The starting design was a 79-residue minibinder with two helices, modelled against an HPr family phosphocarrier protein from an unclassified Arthrobacter. All structures and outcomes described here were predicted, and none came from an experiment.

Target sequence: MYTRKATVAASVGLHARPAAVFVRAVNQTGLPVTLTKDGTAIVDGRSLLEVMSADFRHGTVVEIAVGTCDADEKAIRKAVDHLADLLHTDLTDPS

Starting design: SEENEEIIKELREELEIAEEAEREVKKFLPKLKELKKSGKIPPDEAEKEEKKLKRIDKAAKKLIKELREEIKEEEKEAQ

Backbone model:
């Protein structure tokens, strides 16, 4: 199973607009993306409610994974790498 | 222009996500209040979760308002 850790760079954390931007990117993958921190409960990356409820603050290390699906390994790896890179941005503006 | 149309599309996608989150909170909050009254969960944990959901709802409403305003501005600039 391919996973990647990324550190939340957005100064406000994954809340409000940054969370919505990230969740949009997750939904655009079409994959069942999950997020975890510190071995806590698995968070559905497709749900803004769950992402904001998990309180992924600035500097939190998040593990990004993909649940069971039909996608090939290269597509999964690309999606996970893209999302990890996105977490390293400020996530403040679609422009 | 094509740039304006793409920006509007991205903003509308974010708006849909925020609207879904608020709908979910509105569905879940009454269920949590009922569980609190029945005593099926510890009252202090129920109150903490209720406060969290109310904060998320308020944040989602603010985000929805801001996104709608941004979309309106982009539509004006596209004229």
């Amino acid at each position: 199973m391919y996973t990647r850790k990324a550190t939340v760079a957005a100064s406000v954390g994954l809340h409000a607009r940054p969370a919505a931007v990230f969740v949009r990117a997750v939904n655009q993958t079409g994959l069942p993306v999950t997020l975890t921190k510190d071995g806590t409960a698995i968070v559905d990356g497709r749900s803004l409610l769950e992402v904001m409820s998990a309180d992924f603050r600035h500097g939190t290390v998040v593990e990004i994974a993909v649940g069971t699906c039909d996608a090939d390994e290269k597509a999964i790896r690309k999606a996970v790498d893209h999302l990890a890179d996105l977490l390293h941005t400020d996530l403040t503006d679609p422009s | 222009s094509e740039e304006n149309e793409e920006i509007i599309k991205e903003l509308r996608e974010e708006l849909e996500i925020a609207e879904e989150a608020e709908r979910e909170v509105k569905k879940f909050l009454p269920k949590l209040k009922e569980l609190k009254k029945s005593g099926k969960i510890p009252p202090d944990e129920a109150e903490k979760e209720e406060k969290k959901l109310k904060r998320i709802d308020k944040a989602a409403k603010k985000l929805i308002k801001e996104l709608r305003e941004e979309i309106k501005e982009e539509e004006k600039e596209a004229q």

On the binder's first helix, E10, E13, E14 and I17 gathered around target R24. E13 also hydrogen-bonded to target Q28, while E14 formed salt bridges with target R17 and R24 and lay against A20 and V21. Further along, binder I17, A21 and V25 covered a nonpolar patch made of target V23, L48 and L49. Binder L11 rested on target P94.

On the second helix, binder K52 hydrogen-bonded to the backbone of target S53, and I56 sat against target L49, M52 and S53. Binder L63, L67 and E70 converged on target R17, with E70 forming a salt bridge and L63 also reaching target A16.

## Candidate 1

Note on E13D+I56M+E70Y: predicted binding went down sharply, and the start remained the working design. No reliable pose emerged, so the new contacts were unknown. The mutations shortened the partner of target Q28, put a flexible chain where isoleucine had met target L49 and M52, and removed a charge facing target R17. Any of these could have contributed.

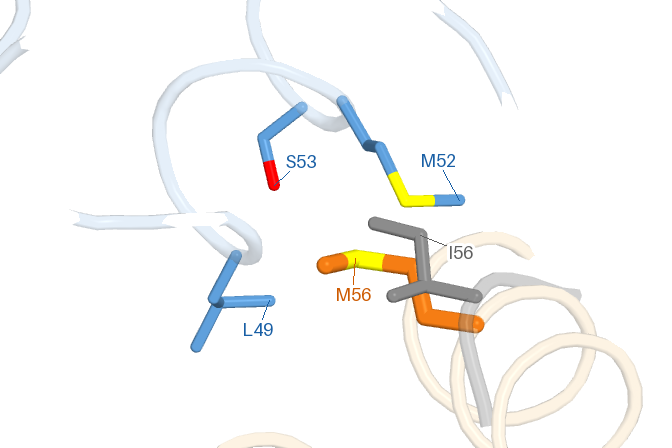
Binder I56M laid onto the earlier pose, with the old side chain in gray, the new one in orange and target L49, M52 and S53 in blue. The close-ups each come from a single predicted structure, whose polar contacts are dashed; the text follows the consensus of the predictions, so the two can differ.

## Candidate 2

The binder with E14D was predicted to outbind the working design by a wide margin, and replaced it. The shorter acid kept its salt bridge to target R24 but gave up target R17, A20 and V21, while binder E10 gained its own salt bridge to R24. Concentrating the acids on one arginine may have suited this surface better than sharing a glutamate between R17 and R24.

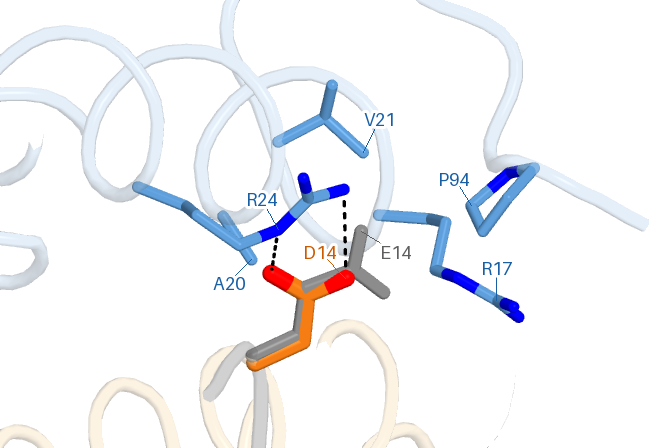
Binder E14D with target R17, A20, V21, R24 and P94.

## Candidate 3

With E66D, predicted binding stayed put, and the mutation was not kept. Neither acid made a lasting target contact from this position on the second helix, and the charge was unchanged, which probably explained the flat result.

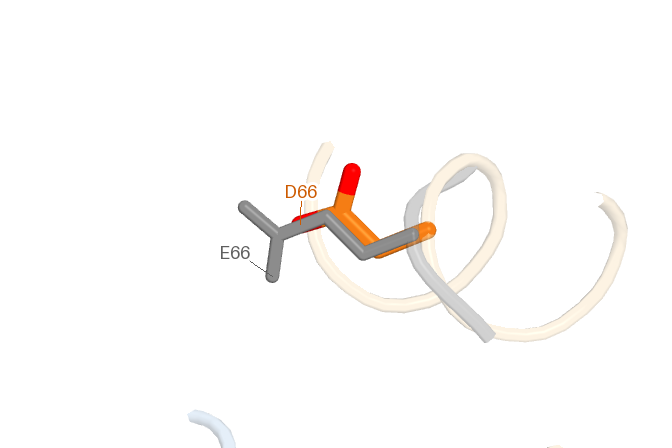
Binder E66D, with no target residue near enough to draw.

## Candidate 4

Note on K27A: computed binding was about the same, so the working design kept its lysine. This first-helix position had no stable partner on the target before or after, suggesting that its positive charge mattered little to the interface.

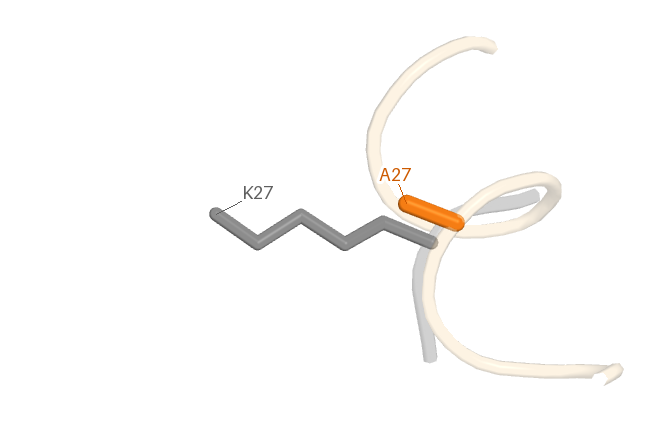
Binder K27A, with no target residue in range.

## Candidate 5

The binder with A59G underperformed the working design in the prediction and was dropped. Alanine had only grazed target H15, and glycine made no lasting contact. So light a touch hardly explained the loss. Glycine's backbone flexibility may also have loosened the second helix between the interface residues I56 and L63.

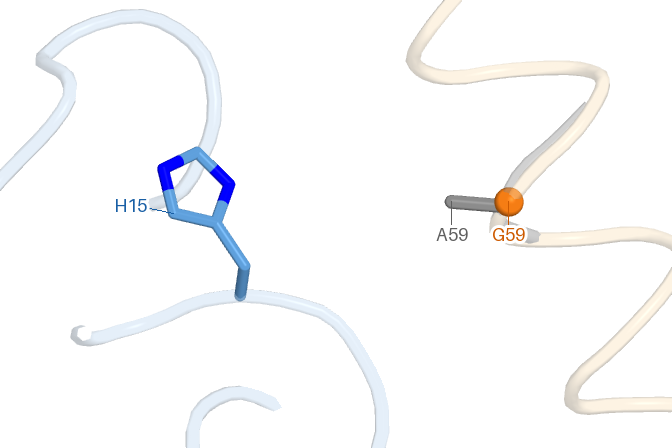
Binder A59G beside target H15.

## Candidate 6

With K26Q+A60L+E66D, predicted binding went up, and all three mutations entered the working design. Where alanine had made no lasting contact, binder L60 now reached target L48 and M52. Positions 26 and 66 stayed off the interface, and binder E13 lost its hydrogen bond to target Q28.

Leucine filling space against two nonpolar side chains was the likeliest source of the gain, especially as E66D alone had been neutral. A60L was never tested by itself, however, so this remained an inference.

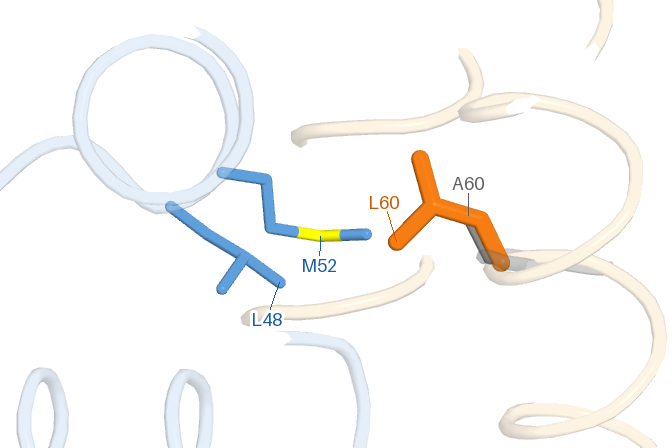
Binder A60L with target L48 and M52.

## Candidate 7

Note on D14Y+L60W+E70G: modelled binding fell steeply, and the set was rejected. The binder adopted a different pose, in which Y14 lay against target L48 and L49 instead of R24. Binder W60 had no stable contact, and G70 only brushed target A16, with no salt bridge to R17. Removing two acids while enlarging an interface leucine plausibly undermined the earlier arrangement.

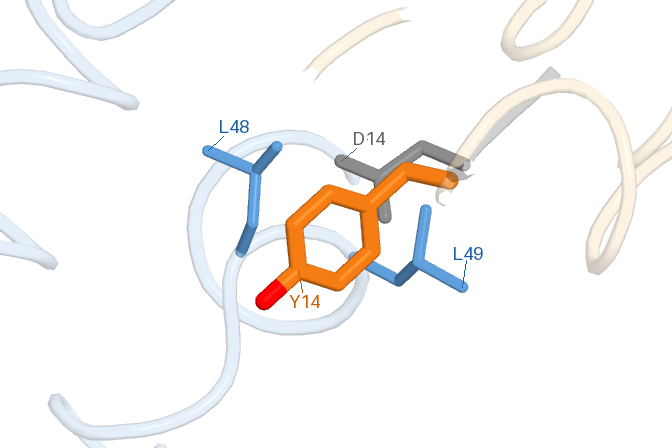
Binder D14Y with target L48 and L49, the old binder laid onto the new pose.

## Candidate 8

The binder with E24D+L67Q+E70W was predicted to fall far short of the working design and was set aside. Binder positions 67 and 70 both let go of target R17: glutamine found no regular partner, and tryptophan lay on target V12. Binder D24 lost the glutamate's faint contact with target S47 and L49. The loss of packing and charge pairing around R17 seemed the more probable cause.

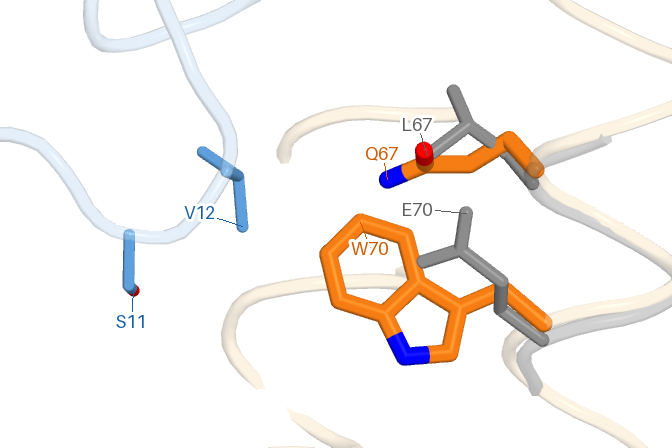
Binder E70W and L67Q with target S11 and V12, the old binder laid onto the new pose.

## Candidate 9

With V25Y+L60Q+L67N, expected binding dropped a long way, and the working design stood. Binder Y25 only skimmed target L49, where valine had been well seated, and Q60 kept target M52 but lost L48. Binder N67 traded packing against target R17 for a hydrogen bond.

Elsewhere, binder E24 gained a hydrogen bond to target S47, and E10 lost its salt bridge to target R24. The new polar contacts apparently did not make up for the losses, perhaps because polar groups must shed water to form them.

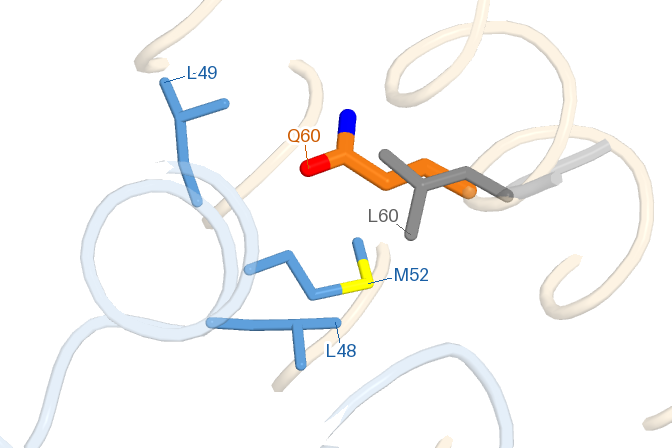
Binder L60Q with target L48, L49 and M52.

## Candidate 10

Note on E10N+K65A+E77L: predicted binding held level, and nothing was carried forward. Binder N10 replaced the salt bridge to target R24 with hydrogen bonds to that arginine and to the backbone of target P94. Binder E13 regained its hydrogen bond to target Q28, while positions 65 and 77 remained off the interface. The added hydrogen bonds may have offset the lost charge pair.

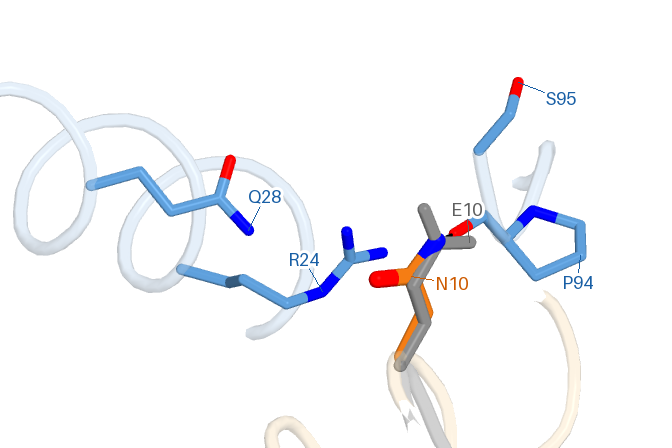
Binder E10N with target R24, Q28, P94 and S95.

## Candidate 11

The binder with E6R+E10N+A21G matched the working design in computed binding and was not adopted. Binder R6 came into light contact with target S95, and N10 stayed against target R24 while hydrogen-bonding to the backbone of P94 and S95. Binder G21 lost target L48, I17 picked up target A20, and L67 slipped off target R17. Gains and losses may have cancelled, so the result did not establish that A21G was harmless alone.

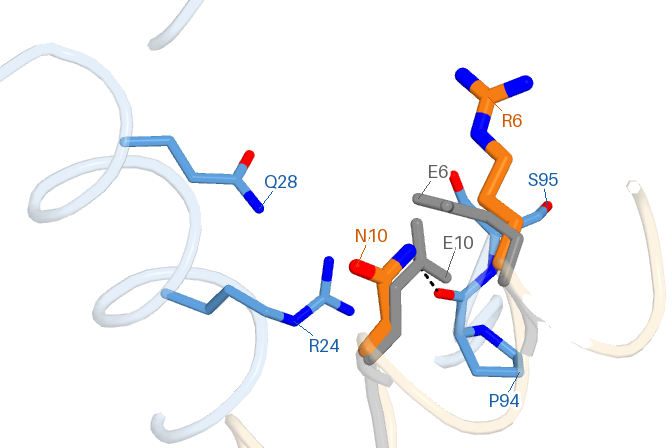
Binder E10N and E6R with target R24, Q28, P94 and S95.

## Candidate 12

With V25I+K52S+L60W, predicted binding went down heavily, and the candidate was discarded. It could not be placed on the target with confidence. Previously, binder V25 had met target L49, K52 had bonded to the backbone of target S53, and L60 had fitted against target L48 and M52. Tryptophan at position 60 had now appeared in two large losses, hinting that it was too bulky, though both included other mutations.

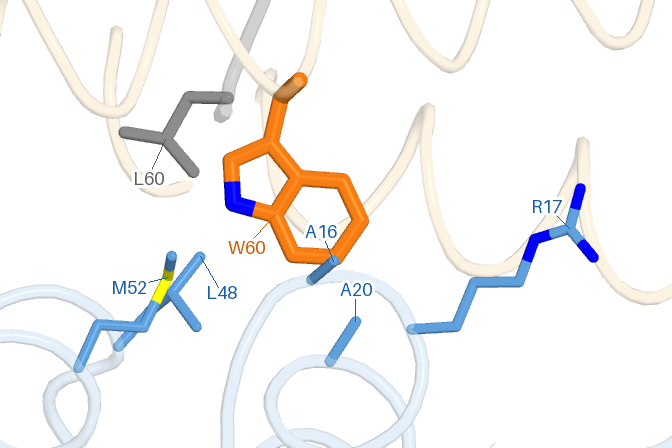
Binder L60W with target A16, R17, A20, L48 and M52.

## Candidate 13

Note on E2R: modelled binding stayed put, as did the working design. Neither side chain engaged the target from the start of the first helix, which was probably why even a charge reversal made little difference.

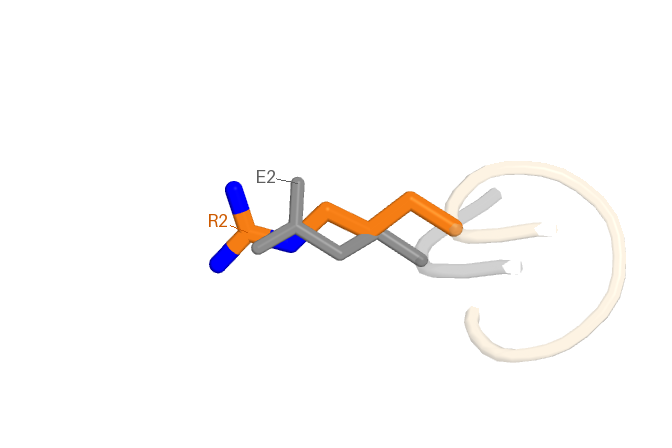
Binder E2R, with no target residue close enough to show.

## Candidate 14

The binder with D14V was predicted to underperform the working design severely, and aspartate was retained. Valine lost the salt bridge to target R24 and found no lasting contact in its place. The effect reached the binder's other helix, where L60 lost target L48 and L67 lost target R17. Since this mutation came alone, it suggested that the short acid helped position the whole binder, although valine's weak preference for helices could also have played a part.

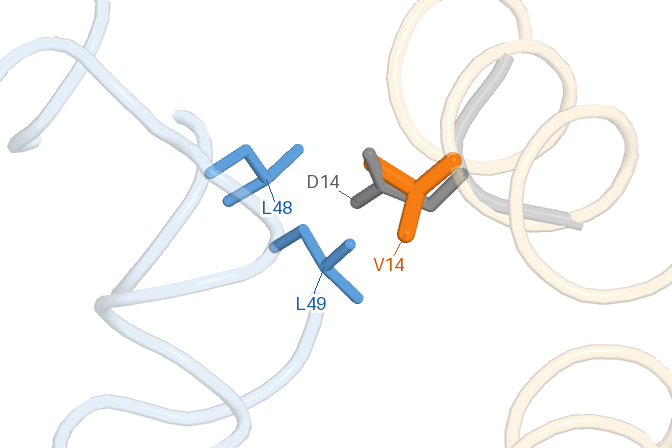
Binder D14V with target L48 and L49, the old binder laid onto the new pose.

## Candidate 15

With L11N+E24D+E47N, expected binding was essentially unchanged, and the set was left behind. Binder position 11 only grazed target R17 as either residue. Binder D24 kept a faint contact with target L49 but not S47, and binder position 47 had no partner either way. This tolerance of E24D pointed toward L67Q, E70W or both as the trouble in candidate 8.

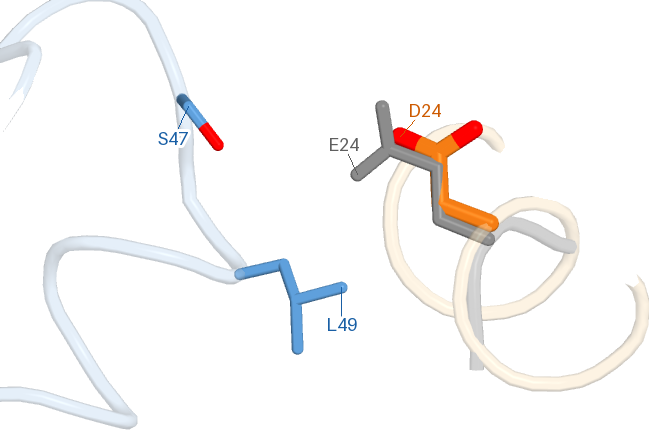
Binder E24D with target S47 and L49.

## Candidate 16

Note on E10N alone: predicted binding stayed about level, so glutamate remained. Asparagine still lay against target R24 and offered a hydrogen bond in place of the salt bridge. A neutral polar partner seemed sufficient here, which cast doubt on the E10 salt bridge as the sole explanation for the gain from E14D.

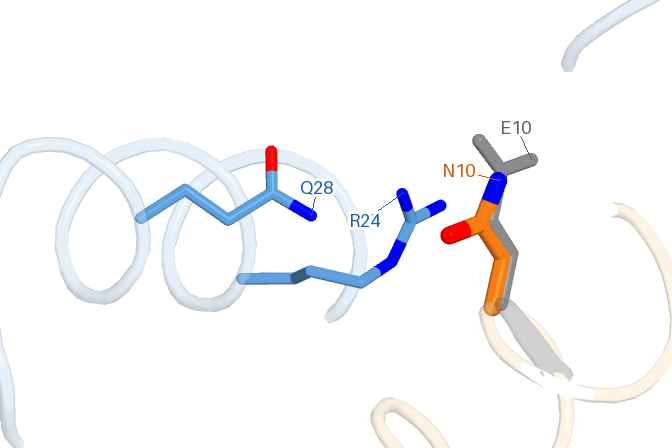
Binder E10N with target R24 and Q28.

## Candidate 17

The binder with E24I+I56Y+E70W trailed the working design by a wide margin in the prediction and was rejected. There was no trustworthy pose from which to read new contacts. Binder E24 had been peripheral, whereas tyrosine may have crowded the site of I56 against target L49, M52 and S53, and tryptophan removed the acid paired with target R17. Their separate effects could not be resolved.

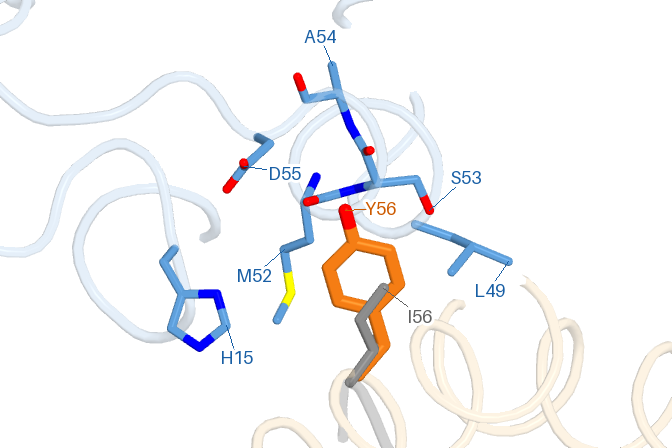
Binder I56Y laid onto the earlier pose, with target H15, L49, M52, S53, A54 and D55.

## Candidate 18

With I17E, computed binding went down, and isoleucine was kept. Glutamate still lay against target V23 and L48 and added a hydrogen bond to the L48 backbone, but lost target R24. Binder D14 gained target A20, while I56 lost target L49 and L60 lost target L48. Placing a charge on this nonpolar patch probably cost more than the hydrogen bond returned.

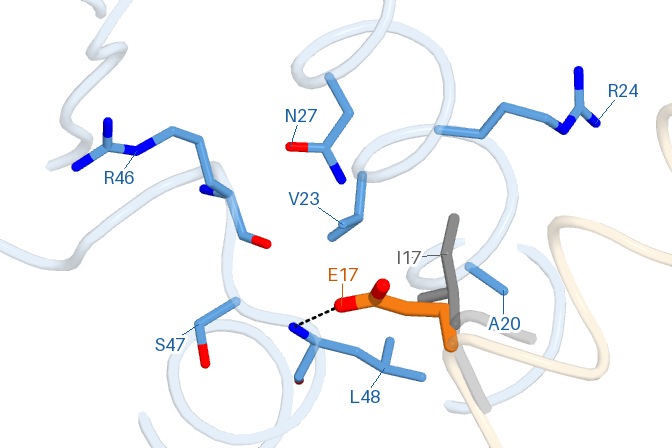
Binder I17E among target residues including V23, R24 and L48.

## The resulting design

The best design overall was candidate 6, which carried E14D+K26Q+A60L+E66D relative to the start. It was predicted to bind far better than the starting design, with a confidently modelled interface.

Final sequence: SEENEEIIKELREDLEIAEEAEREVQKFLPKLKELKKSGKIPPDEAEKEEKKLKRIDKALKKLIKDLREEIKEEEKEAQ

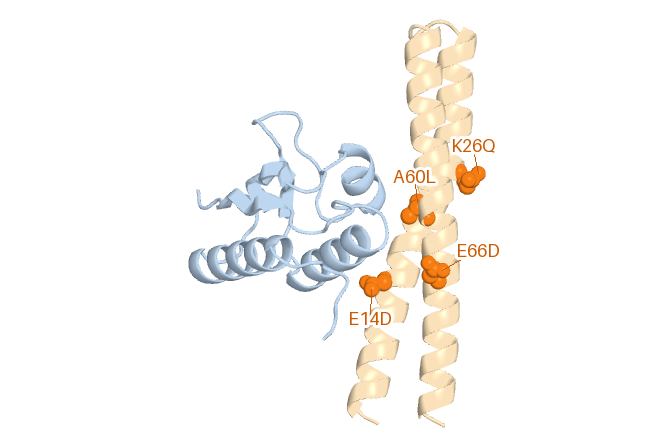
The whole final complex, with the target in pale blue, the binder in pale orange and the side chains that differ from the start as orange spheres.

## What the target wanted

At target R24, the predictions favored a short acid at binder position 14. In single mutations, aspartate did far better than either glutamate or valine. Nearby position 10 accepted glutamate or asparagine, and the hydrogen bond from binder E13 to target Q28 appeared dispensable.

Across target V23, L48, L49 and M52, they favored aliphatic side chains: binder I17, A21, V25, I56 and L60, bordered by K52 bonding to the backbone of target S53. A negative charge at position 17 was unfavorable on its own, as was glycine at 59. Aromatic residues at 25, 56 or 60, methionine at 56 and glutamine at 60 appeared only in large predicted losses, always alongside other mutations.

At target R17, the favored arrangement was leucine at binder positions 63 and 67 with glutamate at 70. Every candidate that replaced L67 or E70 fared far worse, though neither was changed alone, and L63 was never varied. Mutations away from the interface, at binder positions 2, 27 and 66, made little difference. Overall, the predictions favored keeping an acid at each of the two target arginines and covering the nonpolar patch with aliphatic side chains, while avoiding added charge or bulky rings on that patch.